The target is major sperm protein from Onchocercidae.

Target sequence: MDWAMGKEMSGDTSANVPGKLSTVIPTGKSIFNEEMKEATFKEQEQNTQENIGLTDEKEEQELTLEPKNLRWNGEGGYQTVQLRNITKDRLAIKAKCSDNQLYRVNPVFGFIDPGEELKVDIMRRKAVPKVDKMIFVSVRANKDDIFPKPLFKRSKDSQKMAMLPLLIARAI

Starting minibinder sequence: NEEDEKEMIKIIKKMVKIIKKGGGNLSDKDKKELMKYIKKLAKKYGKTRAMFALVDAMIKVFSPKEQEALVDLMDKYFDQ

Predicted structure:
């Protein structure tokens, strides 16, 4: 609500579902598939309160992304992004996307130990280029946690977000 | 906060009007005006928050052609 951008810009259709059709291998770490896309736009609604993933108070960003954005032409294909856990704690990760019919991601769920990286594979179908986003939600995990998905049923106040813009590449 | 949000939305609405008027075909005058708004958003709210707000606006409001035009301008500013 607080991130609503007025009438034409508000649409909160960032609803999407990560990788139900993941083409990659969901190892035991990436057992995936629950939805939850729903809160996506609210999380970015005002860039404020819920300035989720974007708050100024986040001096302690939990993840860094390399690259910081991806570009796609109409042919689609495969690209990767590396998520680095820059905290001192283990993190569980959940991937969300603004268009789950167009993109697949692997893994959808995973763990990243302190200081380590997780390679995330992203595939885009052939389609007219358009802007989308992927959101990586993180939450603290214990060393003994086995599955990451249940950890996201906890308080949303403990969840942090990092956005990966999925931008348009110019035609060559 | 809520006042910041209203101001950000106001700037973005002005950008939407410019971009929609030409359907993504931006004159040099339009490009200069849009660049001023991009800089204003980035200066007031930070580059990251401005980028994310523009991404959200593009997803919700713009056609692919309109998005491409704005992305080209954003590349010129945010890659600096």
């Amino acid at each position: 609500m607080d991130w609503a951008m007025g009438k034409e810009m508000s649409g909160d259709t960032s609803a999407n579902v990560p990788g139900k059709l993941s083409t990659v291998i969901p190892t035991g770490k990436s057992i995936f598939n629950e939805e939850m896309k729903e809160a996506t736009f609210k999380e970015q609604e005002q860039n404020t309160q819920e300035n989720i993933g974007l708050t100024d108070e986040k001096e302690e960003q939990e993840l860094t992304l390399e690259p910081k954005n991806l570009r796609w032409n109409g042919e689609g294909g495969y690209q990767t992004v590396q998520l680095r856990n820059i905290t001192k704690d283990r993190l569980a990760i959940k991937a969300k996307c603004s268009d789950n019919q167009l993109y697949r991601v692997n893994p959808v769920f995973g763990f990243i130990d302190p200081g380590e990286e997780l390679k995330v594979d992203i595939m885009r179908r052939k389609a007219v280029p358009k802007v989308d986003k992927m959101i990586f939600v993180s939450v603290r995990a214990n060393k003994d946690d086995i599955f990451p998905k249940p950890l996201f049923k906890r308080s949303k106040d403990s969840q942090k977000m990092a956005m990966l813009p999925l931008l348009i590449a110019r035609a060559i | 906060n809520e006042e910041d949000e209203k101001e950000m939305i106001k700037i973005i609405k002005k950008m939407v009007k410019i971009i929609k008027k030409g359907g993504g075909n931006l004159s040099d005058k339009d490009k200069k005006e849009l660049m001023k708004y991009i800089k204003k958003l980035a200066k007031k709210y930070g580059k990251t928050r401005a980028m994310f707000a523009l991404v959200d606006a593009m997803i919700k409001v713009f056609s692919p052609k309109e998005q491409e035009a704005l992305v080209d301008l954003m590349d010129k500013y945010f890659d600096q």

All structures and outcomes below are computed predictions, and none has been tested experimentally.

## K60W

K60W reduced predicted binding. Lys60, in binder helix 3, had made no lasting contact with the target, yet the tryptophan mutant could not be placed reliably. No lost contact explained this, although a bulky ring may have been hard to accommodate where a flexible side chain had been. The starting design remained the parent sequence.

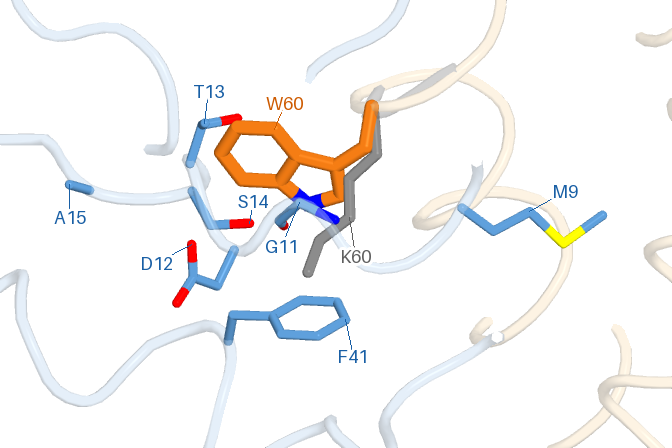
K60W overlaid on the parent's pose, with the old side chain in gray, the new one in orange and target residues, including Met9, Asp12 and Phe41, in blue. Only one of the repeated predictions is pictured each time, with dashes for its possible hydrogen bonds; the text follows the consensus of the predictions, so the two can differ.

## N1T/Q67L

N1T/Q67L ranked far worse and was dropped. Asn1, at the binder's N-terminus, had no stable target contact. Gln67, in helix 4, had packed against target Lys130 and Val131 and hydrogen-bonded to the Val131 backbone. A leucine side chain cannot form that bond, and the mutant had no dependable pose. Position 67 was the likelier cause, but this pair alone could not establish it.

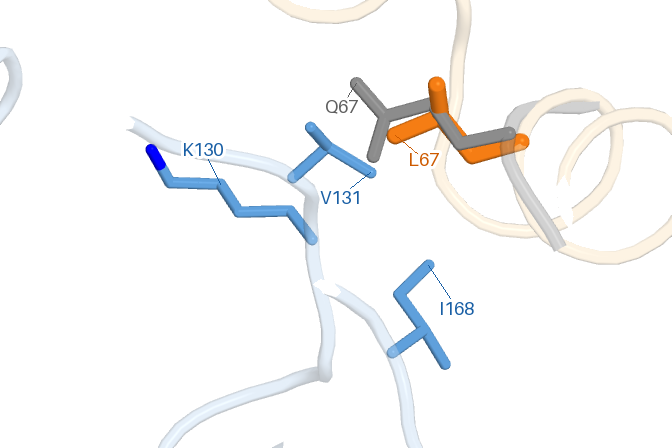
Q67L overlaid on the parent's pose, beside target Lys130, Val131 and Ile168.

## E68D

The E68D mutant was inferior by the score and was not kept. Glu68, in binder helix 4, had only grazed target Ile168, but with aspartate the binder's placement became uncertain. So marginal a contact hardly explained the result. Aspartate keeps the charge but has less reach and forms helices less readily, and either difference may have mattered.

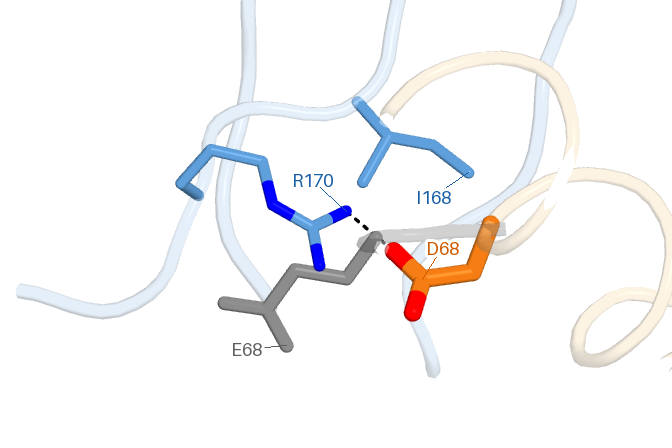
E68D with target Ile168 and Arg170.

## E5Q

E5Q improved predicted binding. Glu5, in binder helix 1, had no persistent partner, whereas Gln5 packed against target Gln49 in a shifted pose. This stretch of the target is rich in acidic residues, so a neutral amide of about the same size may have approached it more easily than a carboxylate. The mutant became the parent sequence.

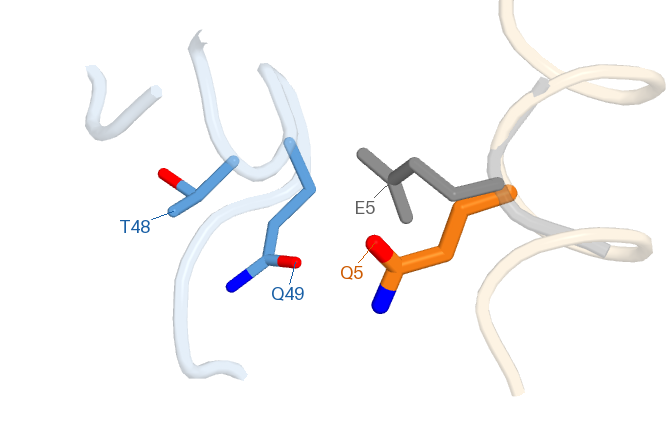
E5Q near target Thr48 and Gln49, with the earlier binder overlaid on the mutant's pose.

## A53R/Q67V

With A53R/Q67V, predicted binding was greatly reduced, and both mutations were discarded. Ala53, in binder helix 3, had just brushed target Asn51, while Gln67 had packed on target Lys130 and Val131 and bonded to the latter's backbone. No reliable pose emerged for the mutant. Valine could not supply the hydrogen bond, and the long arginine may have crowded the interface, but their effects could not be separated.

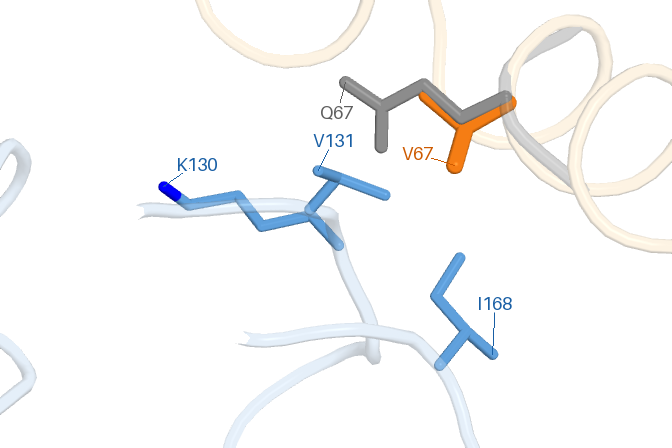
Q67V overlaid on the parent's pose, beside target Lys130, Val131 and Ile168.

## Q67L

Q67L on its own ranked far worse and was rejected. The binder again lacked a dependable pose, so this mutation was enough to cause a large drop without N1T. Leucine offers hydrophobic surface for packing on target Lys130 and Val131, but has no amide to pair with the Val131 backbone. Together with the valine mutant, this suggested that the hydrogen bond from Gln67 helped fix the binder against this target loop.

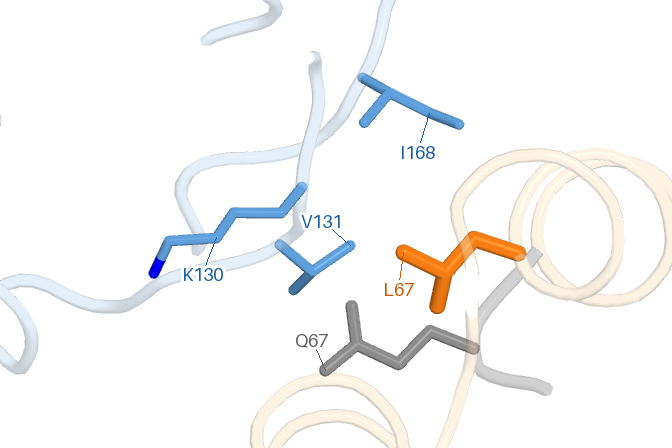
Q67L with target Lys130, Val131 and Ile168.

## D56N

D56N was superior by the score. Asp56, in binder helix 3, had formed a salt bridge with Lys133 on a target strand. In the shifted pose, Asn56 hydrogen-bonded to Lys133, packed against target Asn51 and bonded to its backbone. Asparagine can donate as well as accept hydrogen bonds, which may have let it link both parts of the target and outweighed the lost charge pair. The parent sequence now carried E5Q/D56N.

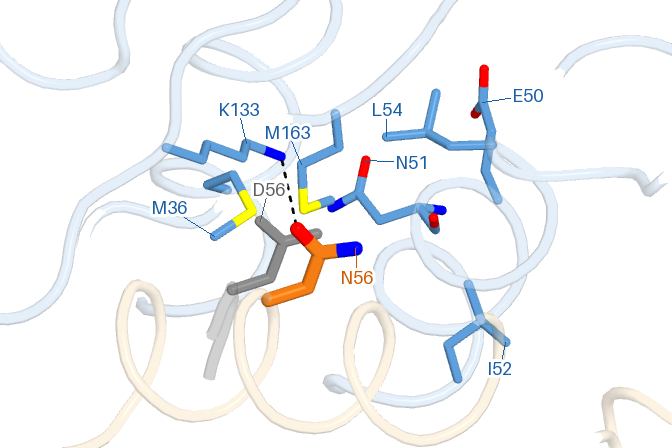
D56N among target residues including Asn51, Ile52 and Lys133.

## K13R

K13R left predicted binding essentially unchanged. Lys13, in binder helix 1, had packed and formed a salt bridge with target Glu45, while Arg13 found no regular partner. As the pose moved, binder Glu68 gained a salt bridge with target Arg170, and binder Asn56 lost its packing on target Asn51. The gain and losses may have offset each other. Lys13 was retained.

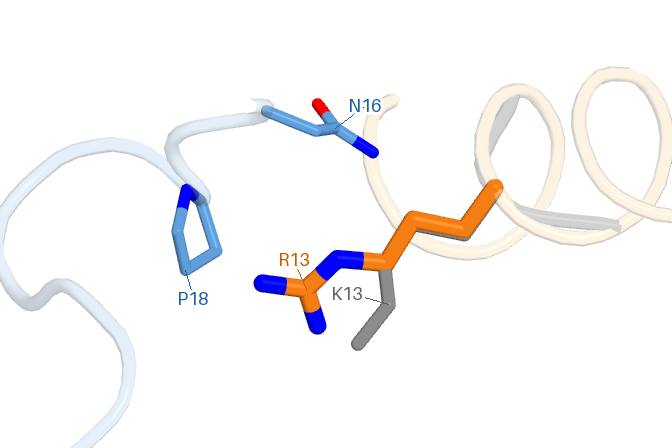
K13R near target Asn16 and Pro18, with the earlier binder overlaid on the mutant's pose.

## I9H/P64M

I9H/P64M was far inferior by the score and was not carried forward. Ile9, in binder helix 1, had packed against target Thr48, Gln49 and Ile52, and His9 kept only Ile52. In helix 4, Pro64 had rested on target Lys130, whereas Met64 lay against Val128. The pose shifted, and binder Asn56 stopped packing on target Asn51. A polar ring may have fitted poorly at position 9, or losing the rigid proline may have loosened the region around Gln67. Neither mutation was tested alone.

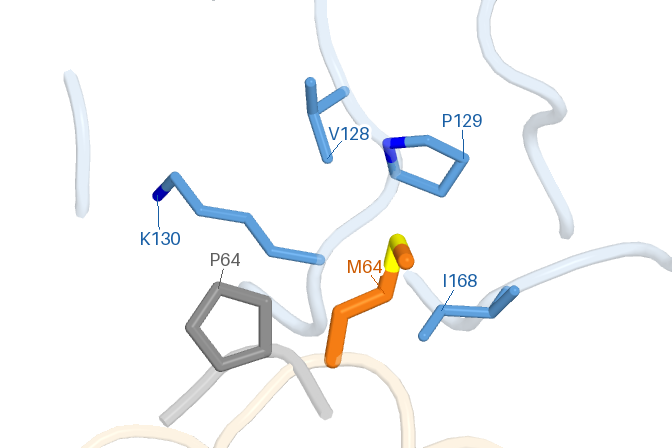
P64M with target Val128, Pro129, Lys130 and Ile168.

## I9V

The I9V mutant ranked about level with the parent sequence, which was kept. Valine is a carbon shorter than isoleucine, and in the shifted pose it did not maintain the packing on target Thr48, Gln49 and Ile52. Those helix 1 contacts therefore seemed to contribute little.

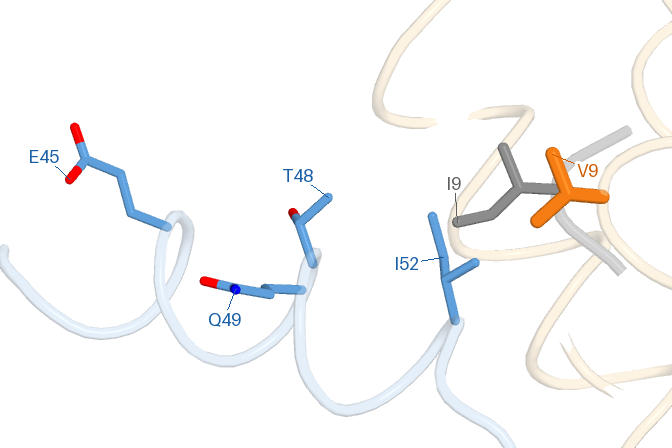
I9V with target Glu45, Thr48, Gln49 and Ile52.

## E2P

Predicted binding was about the same with E2P. Neither glutamate nor proline held a target contact from this position, although binder Gln5 gained packing on target Leu54. Proline was probably tolerated because the first turn of a helix does not need the backbone NH that it lacks. The mutation was not adopted.

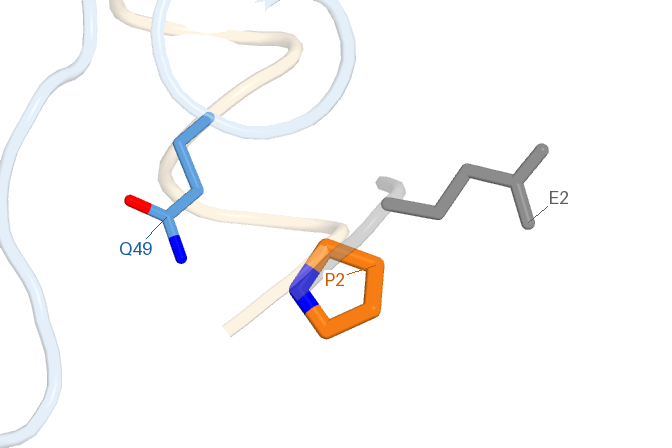
E2P with target Gln49.

## F52N/V61Y

F52N/V61Y ranked better. Both positions lie in binder helix 3. Phe52 had packed on target Thr55, Met163 and Pro165, and the smaller Asn52 kept only Met163. Val61 had touched target Gln44, whereas Tyr61 packed against Ile52 in a target helix. With the change in pose, binder Ile9 reached target Leu54, and binder Asn56 lost both its packing and its backbone hydrogen bond with target Asn51.

The tyrosine ring may have given target Ile52 a broader hydrophobic partner, or removing the phenylalanine may have let the binder settle differently. Neither mutation could be credited separately, and both joined E5Q/D56N in the parent sequence.

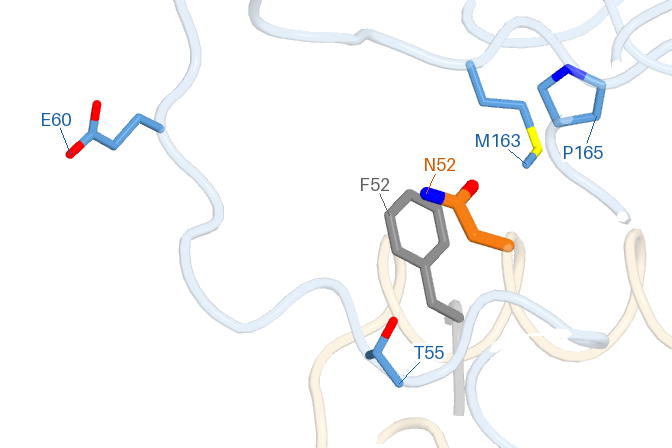
F52N with target Thr55, Glu60, Met163 and Pro165.

## I9R/R49A

Predicted binding was reduced by I9R/R49A, and the pair was set aside. Binder Ile9 had packed on target Leu54, while Arg9 only skimmed Glu50. Binder Arg49, in helix 3, had lain at the fringe of target Asp56 and Glu57, and Ala49 made only slight contact with Gly53. The pose changed, and binder Asp72 lost its packing on target Arg170. A charge may have been unwelcome beside Leu54, or Arg49 may have offered useful attraction to the acidic loop. The pair did not distinguish these explanations.

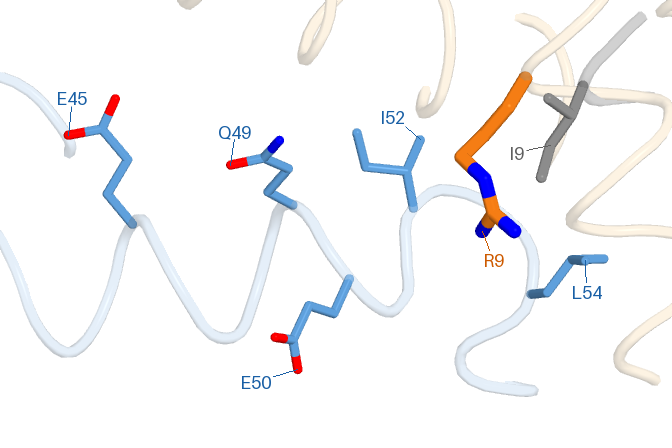
I9R with target residues including Glu50, Ile52 and Leu54.

## V16I

V16I made no appreciable difference to the ranking and was not kept. Neither side chain had a steady target contact from this helix 1 position. The pose nevertheless shifted, separating binder Ile9 from target Leu54 and removing the packing and salt bridge between binder Asp72 and target Arg170. These contacts appeared to be dispensable.

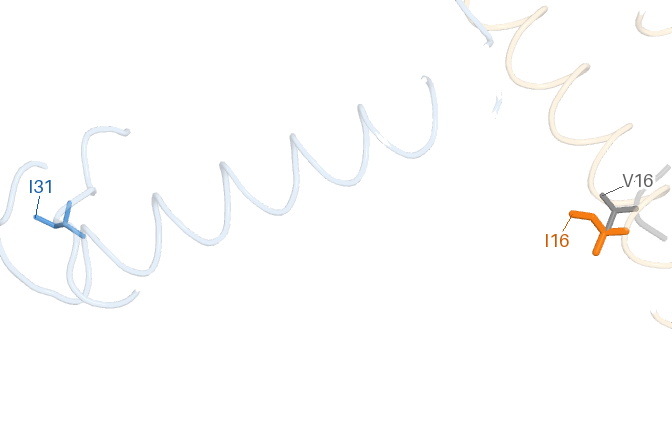
V16I with target Ile31.

## I12L

By the score, I12L was comparable to the parent sequence. Ile12, in binder helix 1, had barely reached target Ile52, and its isomer leucine made no lasting contact. In the altered pose, binder Ile9 again left target Leu54 and binder Asp72 stopped packing on target Arg170, at little apparent cost. Ile12 stayed.

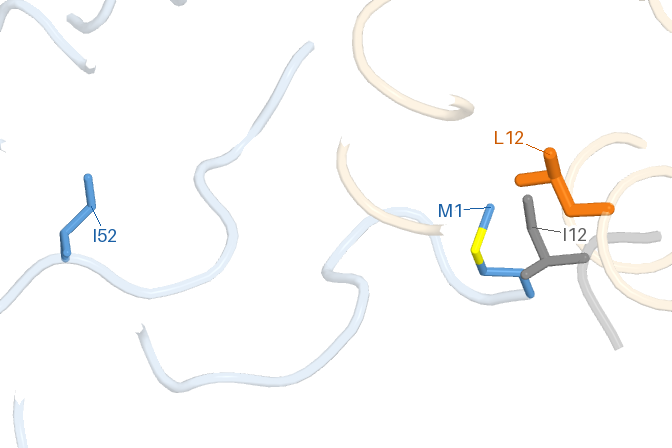
I12L with target Met1 and Ile52.

## I9V on the updated parent

Applied to the parent sequence containing F52N/V61Y, I9V left predicted binding unchanged. Binder Ile9 had been packing on target Leu54, and the shorter valine lost that contact as the pose moved. In both backgrounds, then, the packing at position 9 seemed optional. The parent sequence was retained.

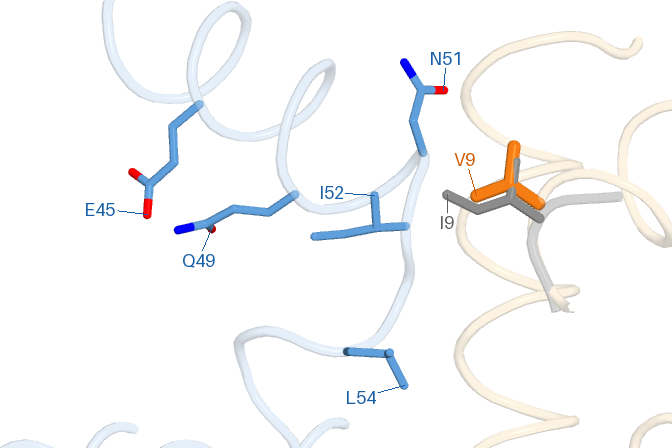
I9V with target residues including Gln49, Ile52 and Leu54.

## Final design

The best design carried E5Q/F52N/D56N/V61Y. It ranked far better than the starting design, and its interface was predicted with confidence.

Final sequence: NEEDQKEMIKIIKKMVKIIKKGGGNLSDKDKKELMKYIKKLAKKYGKTRAMNALVNAMIKYFSPKEQEALVDLMDKYFDQ

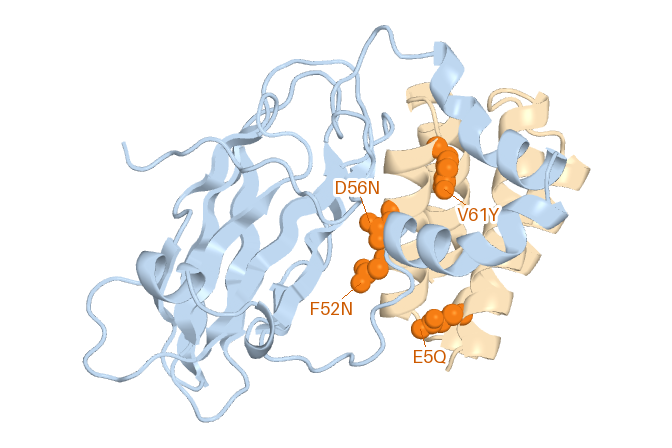
The final complex, with the target in pale blue, the binder in pale orange and side chains that differ from the start as orange spheres.

## What the target wants

The predictions favored a hydrophobic face on binder helix 3, with Val55 on target Met163 and Pro165, Met58 on Val131, and Ile59 across Val131, Asp132 and Lys133. These binder residues were never mutated, so their importance was inferred from contacts alone. The clearest requirement was binder Gln67, whose amide bonded to the target Val131 backbone. Nearby, binder Pro64 packed on target Val128 and Lys130. Further along helix 4, Glu68 and Asp72 paired with target Arg170 and Asp75 with target Arg71, though the Asp72 salt bridge could be lost without a clear penalty.

Neutral amides were favored over acids at binder positions 5 and 56. In the final model, Gln5 hydrogen-bonded to target Glu57, while Asn56 bonded to target Lys133 and packed on target Ile52. Binder Asn52 against target Met163 and binder Tyr61 against target Ile52 were favored as a pair. Helix 1 added Met8 and Ile9 on target Leu54 and tolerated conservative mutations at positions 9, 12, 13 and 16.

The predictions argued most strongly against an aliphatic side chain at binder position 67, and also against tryptophan at 60 and aspartate at 68. Histidine or arginine at 9, alanine at 49, arginine at 53 and methionine at 64 appeared only in double mutants that ranked worse, so each remained suspect without being individually ruled out.